# Reading a minibinder interface on a winged helix-turn-helix domain

The target is a winged helix-turn-helix domain-containing protein from Gammaproteobacteria.

Target sequence: MLDTAAIQHVCFTGDVLRLNPCNNQIDYNGHRCQIKTMPCRLMYLLLQNAGRIISRKTLYKEIWGYDFDPGTKIIEVQVHYLRGLLLALQAALEIRTYRGRGICLQDRINPAAGSAECVGNTDVMR

Starting minibinder: NDNDLIYYLLEEFYKYVDGEKFKIDPNLTAKELIELMEKAIEKIKKKGKHKSKKVQFLIRQYKFLVEEFL

Every structure and binding outcome here is a computer prediction, not a measurement.

## The binder's first and third helices

Does the D2N/F64H/E68R variant outperform the starting design in predicted binding? No, it falls far behind, with no reliable pose. Binder Glu68, in the third helix, normally hydrogen-bonds to target Thr37 and rests against Lys36, while binder Phe64 covers Thr37 and Met38. Arginine may be repelled by Lys36, and histidine offers a more polar ring. Binder Asp2 only grazes target Tyr81.

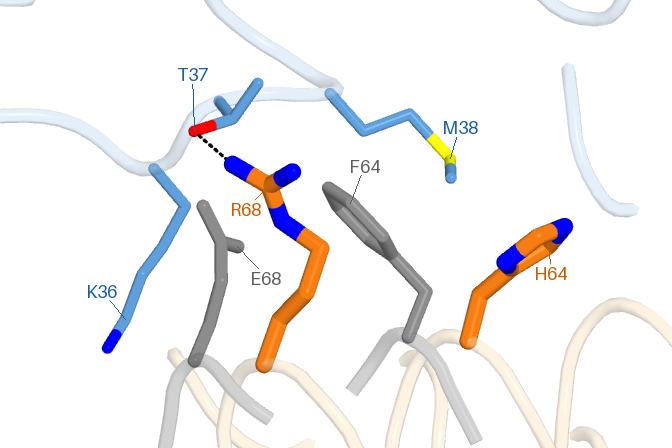
E68R and F64H beside target Lys36, Thr37 and Met38, with old side chains gray, new ones orange and target residues blue. Dashes in these pictures mark polar contacts in a single prediction; the text counts only contacts that most of the models share.

Is predicted binding worse or better with L5T/Y8Q/F64E? Much worse, and the binder cannot be placed with confidence. In its first helix, Leu5 lies against target Val77, while Tyr8 covers Lys73, Ile74 and Val77 and hydrogen-bonds to the Lys73 backbone. All three replacements trade hydrophobic surface for polar groups, which may be too much at once.

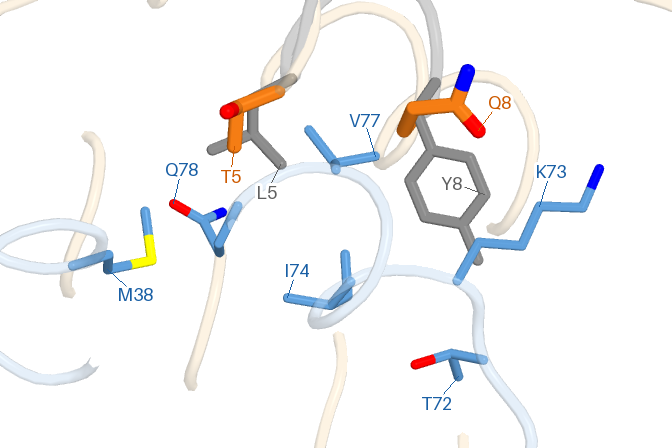
Y8Q and L5T near target Met38, Lys73, Ile74, Val77 and Gln78.

Is Y8Q/S52D/F64E a cause for concern? Yes, predicted binding drops sharply, leaving no dependable pose. Binder Ser52 sits in a loop without steady target contact. Leu5 is intact this time, so suspicion falls on the two lost aromatic rings, separately or together.

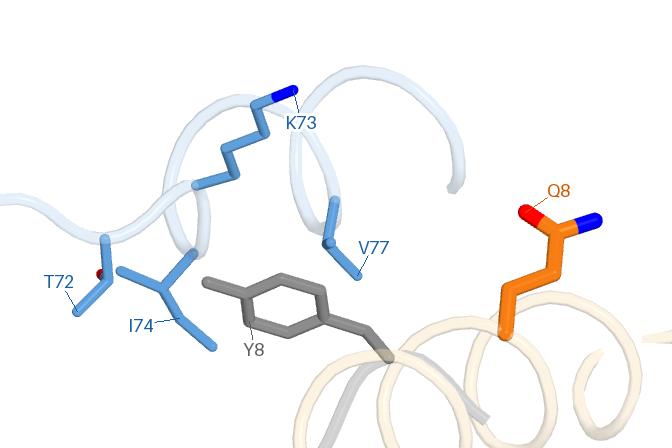
Y8Q, overlaid on the earlier design's pose, with target Thr72, Lys73, Ile74 and Val77.

How does L5F/L58A/E68A affect the computed favourability of binding? It goes down steeply, and the pose is uncertain. Alanine shortens binder Leu58, which leans on target Thr72, and cannot make Glu68's side-chain hydrogen bonds with target Thr37. Phenylalanine might also crowd target Val77.

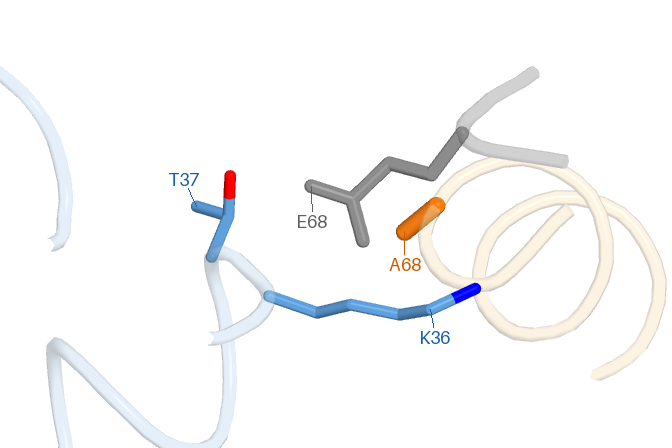
E68A, overlaid on the earlier design's pose, with target Lys36 and Thr37.

Does N1S/R60M/F64E beat the current lead, still the starting design? No, their predicted binding is about the same, and the lead stays. Binder Met60 gives up arginine's hydrogen bond to the target Trp64 backbone but packs against Trp64 and Tyr66. Binder Glu64 only brushes target Met38 and Arg41, Ser1 grazes target Tyr81, and binder Gln61 loses its hydrogen bond to Trp64. F64E is tolerable here, which points toward Y8Q in the earlier variants containing both.

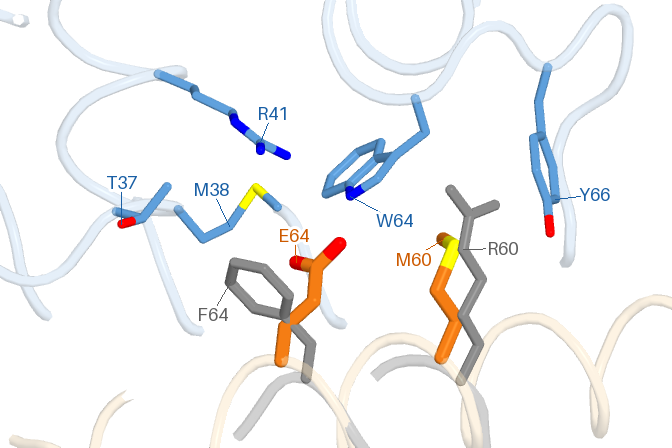
R60M and F64E among target Thr37, Met38, Arg41, Trp64 and Tyr66.

## Around the target's Tyr66–Thr72 loop

Is binding expected to be worse or better with G19E/K54R/F69Y? Better, and this variant becomes the current lead. Binder Tyr69 packs against target Lys36, where phenylalanine made no steady contact. Binder Arg54 keeps lysine's hydrogen bond to the target Gly71 backbone and its contact with Thr72, while Glu19 stays off the interface. Binder Leu5 also gains target Ile74. The added packing may help, but no single replacement can take the credit.

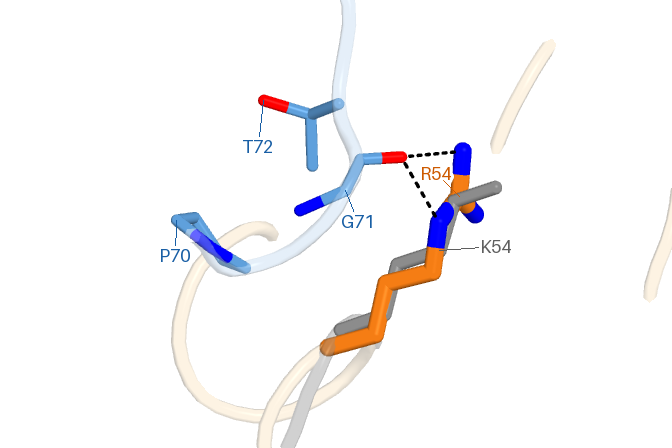
K54R beside target Pro70, Gly71 and Thr72.

Should F57W/L58G/F64I worry us? Yes, binding is predicted to worsen, and the pose shifts. Binder Phe57 nestles among target Tyr60, Trp64, Tyr66, Pro70, Thr72 and Ile74; the larger tryptophan loses Tyr60 and Thr72. Binder Gly58 and Ile64 make no steady contact, and glycine may loosen the helix. Binder Tyr8 lets go of target Lys73, and new contacts from Asp2 and Leu5 evidently do not compensate.

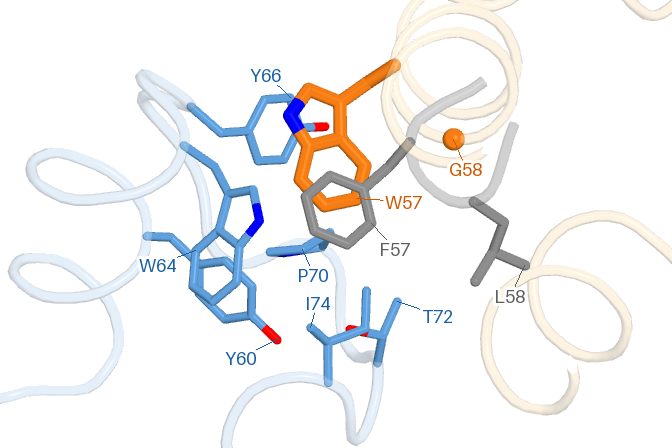
F57W and L58G with target Tyr60, Trp64, Tyr66, Pro70, Thr72 and Ile74.

What does D4E/F57M/L58N do to the modelled favourability of binding? It plunges, and no trustworthy pose emerges. Methionine at binder position 57 is hydrophobic but lacks a flat ring for the target's aromatic pocket, and asparagine makes its neighbour polar. Binder Asp4 only skims target Val77 and His80 in the current lead, so its replacement seems a less likely cause.

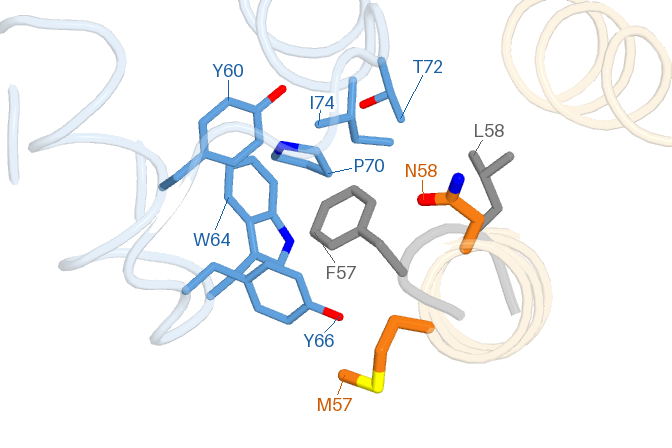
F57M and L58N, overlaid on the earlier design's pose, with target Tyr60, Trp64, Tyr66, Pro70, Thr72 and Ile74.

Does F57Y/L58A/F64M outperform the current lead? No, it is predicted to bind far worse, with no convincing placement. Tyrosine adds only a hydroxyl at binder position 57, but the pocket may lack room or a partner for it. Trimming Leu58 from target Thr72 and altering Phe64 beside target Met38 could matter too.

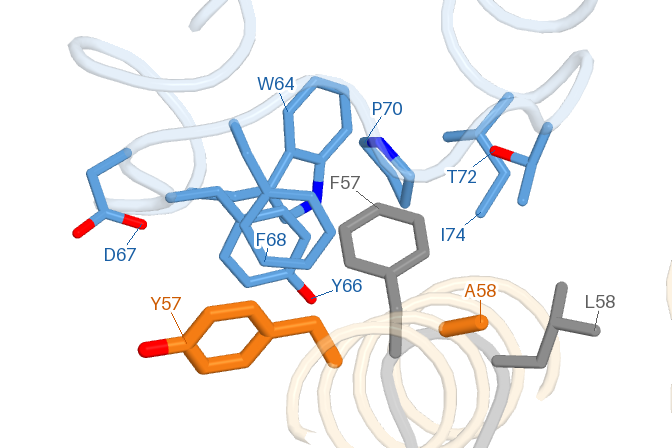
F57Y and L58A near target Trp64, Tyr66, Phe68, Pro70, Thr72 and Ile74.

Is modelled binding worse or better with D2P/R54N/Q61N? Far worse, and the pose is unresolved. Binder Arg54 hydrogen-bonds to the target Gly71 backbone, and binder Gln61 to target Trp64. Asparagine can form such bonds but may be too short at either site. Proline replaces a loop residue that hardly meets the target.

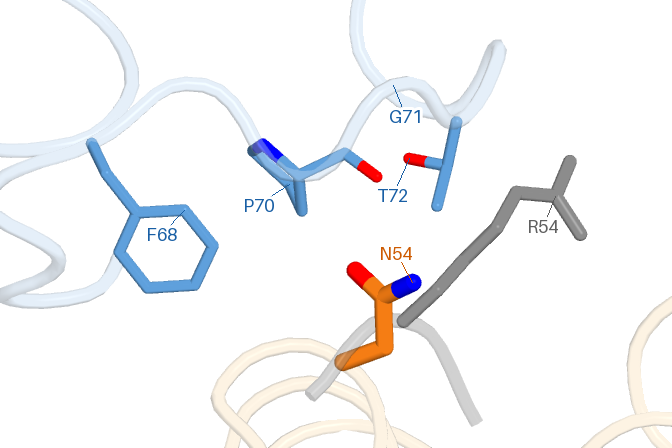
R54N with target Phe68, Pro70, Gly71 and Thr72.

## Along target Ile74, Val77 and Trp64

Is there reason to worry about L5T/Y8E/L28A? Yes, predicted binding falls a long way, with no reliable pose. Binder Leu5 and Tyr8 both cover target Ile74 and Val77, and a charged glutamate seems a poor substitute for the ring on that hydrophobic patch. Binder Leu28 has no steady target contact, though shrinking it could affect the fold.

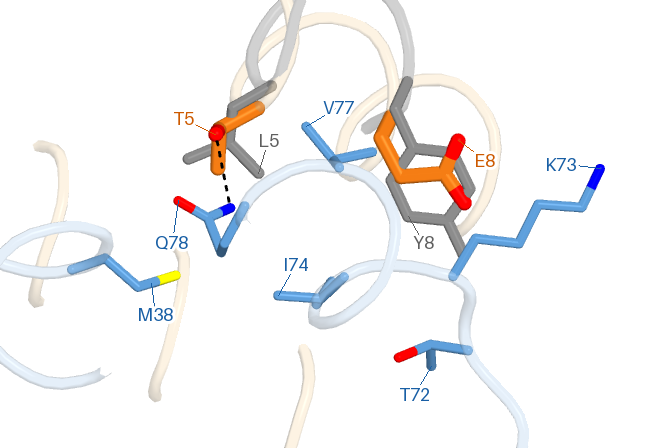
Y8E and L5T near target Met38, Lys73, Ile74, Val77 and Gln78.

How does the predicted favourability of binding respond to N1D/L58F/Q61Y? It goes down sharply, and the binder's position is unclear. Two bulky rings on one face of the third helix may crowd target Thr72 and Trp64, and Gln61's hydrogen-bonding amide is gone. Aspartate also puts a charge where binder Asn1 rests on target Tyr81.

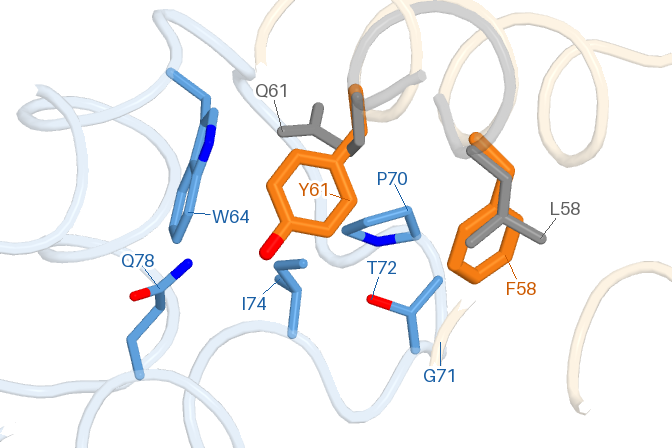
Q61Y and L58F, overlaid on the earlier design's pose, with target Trp64, Pro70, Thr72, Ile74 and Gln78.

Does D4E/K53A/Q61H bind better than the current lead in the predictions? No, it trails badly and lacks a credible pose. Alanine removes the long chain that binder Lys53 lays against target Phe68. Histidine, stiffer than glutamine, may fit poorly beside target Trp64. The share due to D4E is unknown.

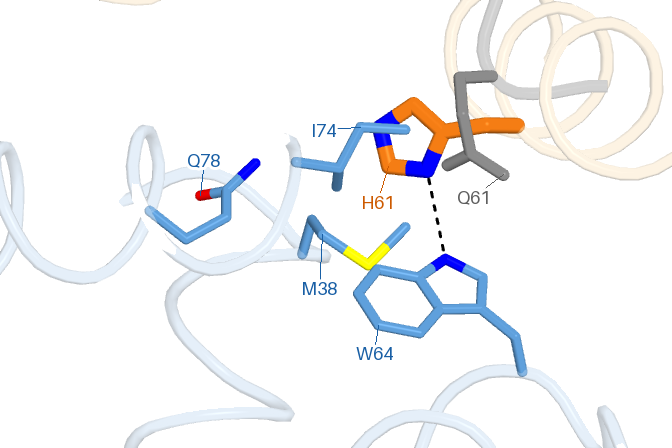
Q61H among target Met38, Trp64, Ile74 and Gln78.

Is computed binding worse or better with L5T/Y8Q/V66K? Much worse, without a dependable pose. Binder Val66 makes no steady target contact, so the likelier cause is thinner cover over target Ile74 and Val77. L5T has so far always accompanied a Tyr8 replacement, which leaves their effects entangled.

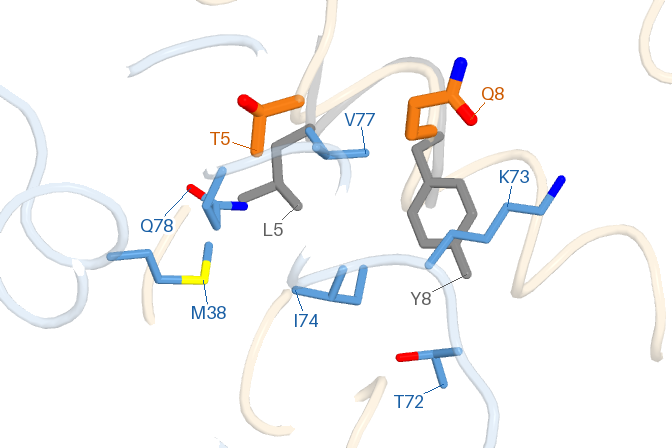
Y8Q and L5T beside target Met38, Lys73, Ile74, Val77 and Gln78.

Should L5T/S52E/Q61M be a concern? No, binding is predicted to improve, and this variant becomes the current lead. Binder Thr5 leaves target Ile74 and Val77 to touch Met38 and hydrogen-bond with Gln78. Binder Met61 trades glutamine's hydrogen bond for packing against target Met38 and Trp64, a plausible fit for a flexible hydrophobic chain. Binder Glu52 makes no steady contact, while Tyr8 gains target Thr72 and Phe64 gains Arg41. Credit is shared, but threonine is evidently acceptable here, with Tyr8 retained.

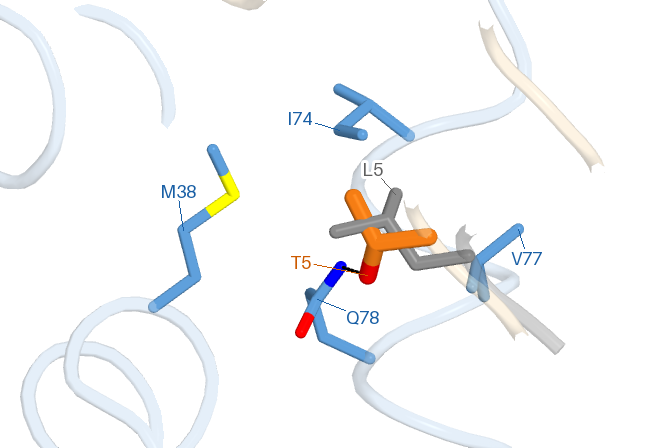
L5T with target Met38, Ile74, Val77 and Gln78.

## Target Lys73, Phe68 and their neighbours

How does Y8E/K53P/F64E affect the expected favourability of binding? It goes down heavily. Binder Glu8 keeps tyrosine's contacts except target Thr72, Pro53 still touches target Phe68, and binder Glu64 swaps its packing for a salt bridge with target Arg41. However, binder Arg54 moves from target Gly71 and Thr72 to the Pro70 backbone, and Phe57 loses Ile74. Glutamate probably buries less surface than a ring, and proline may distort the start of the third helix.

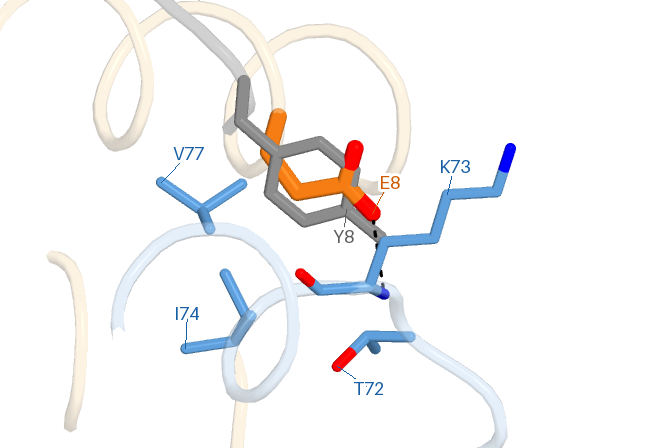
Y8E with target Thr72, Lys73, Ile74 and Val77.

Does Y8E/K53P/Q56R outperform the current lead? No, its predicted binding is far weaker. Binder Arg56, like the glutamine before it, just grazes target Tyr66, and Pro53 adds a backbone hydrogen bond to that residue. Binder Glu8 again loses target Thr72, and Arg54 again shifts to Pro70. With Phe64 intact, Y8E and K53P are the main suspects, though the contacts do not fully explain so large a drop.

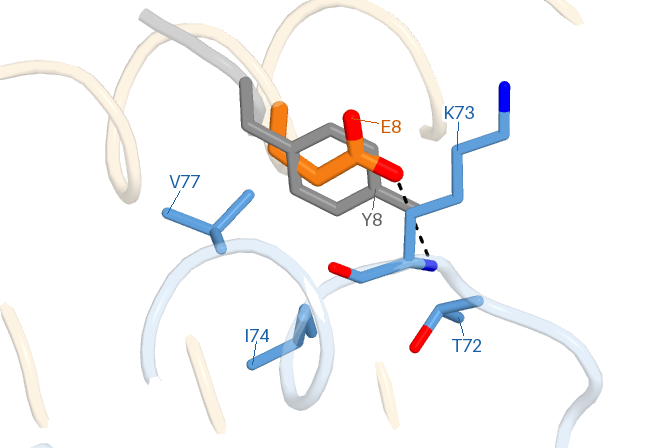
Y8E against target Thr72, Lys73, Ile74 and Val77.

Is predicted binding worse or better with D4E/T5W/F57R? Far worse, and no pose is trustworthy. Arginine at binder position 57 would bring a charge into the largely hydrophobic pocket. Tryptophan removes the Thr5 hydroxyl beside target Gln78 and may crowd Met38, while D4E changes only a glancing contact.

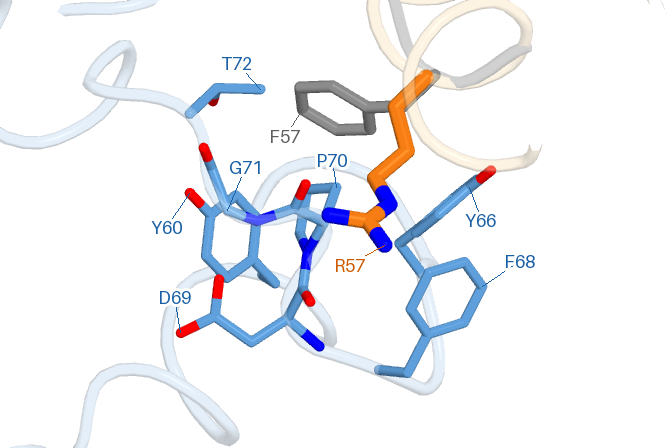
F57R, overlaid on the earlier design's pose, near target Tyr60, Tyr66, Phe68, Pro70 and Thr72.

## The whole interface

The best design carries G19E/K54R/F69Y and L5T/S52E/Q61M. It is predicted to bind far better than the starting design, with a confidently modelled interface.

Final sequence: NDNDTIYYLLEEFYKYVDEEKFKIDPNLTAKELIELMEKAIEKIKKKGKHKEKRVQFLIRMYKFLVEEYL

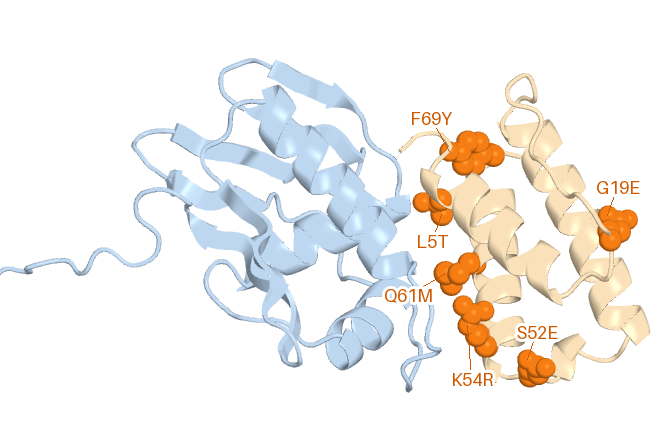
The final complex, with the target pale blue, the binder pale orange and side chains that differ from the start as orange spheres.

The predictions favour two aromatic anchors on the binder: Phe57 in the pocket lined by target Tyr60, Trp64, Tyr66, Pro70, Thr72 and Ile74, and Tyr8 across target Thr72, Lys73, Ile74 and Val77. Every variant replacing either fares worse, as does every one replacing Leu58 or Glu68, although each also carries other changes.

Around these anchors, the favoured binder has threonine at 5 for target Gln78, methionine at 61 for Met38 and Trp64, and glutamate at 68 for Lys36 and Thr37. Long side chains at 53 and 54 meet target Phe68 and the Gly71 backbone. Positions 60 and 64 appear more forgiving, at least when changed together.

The predictions discourage glutamine or glutamate at binder position 8, departures from phenylalanine at 57, resizing Leu58, proline at 53, asparagine or rings at 61, and removing the acid at 68.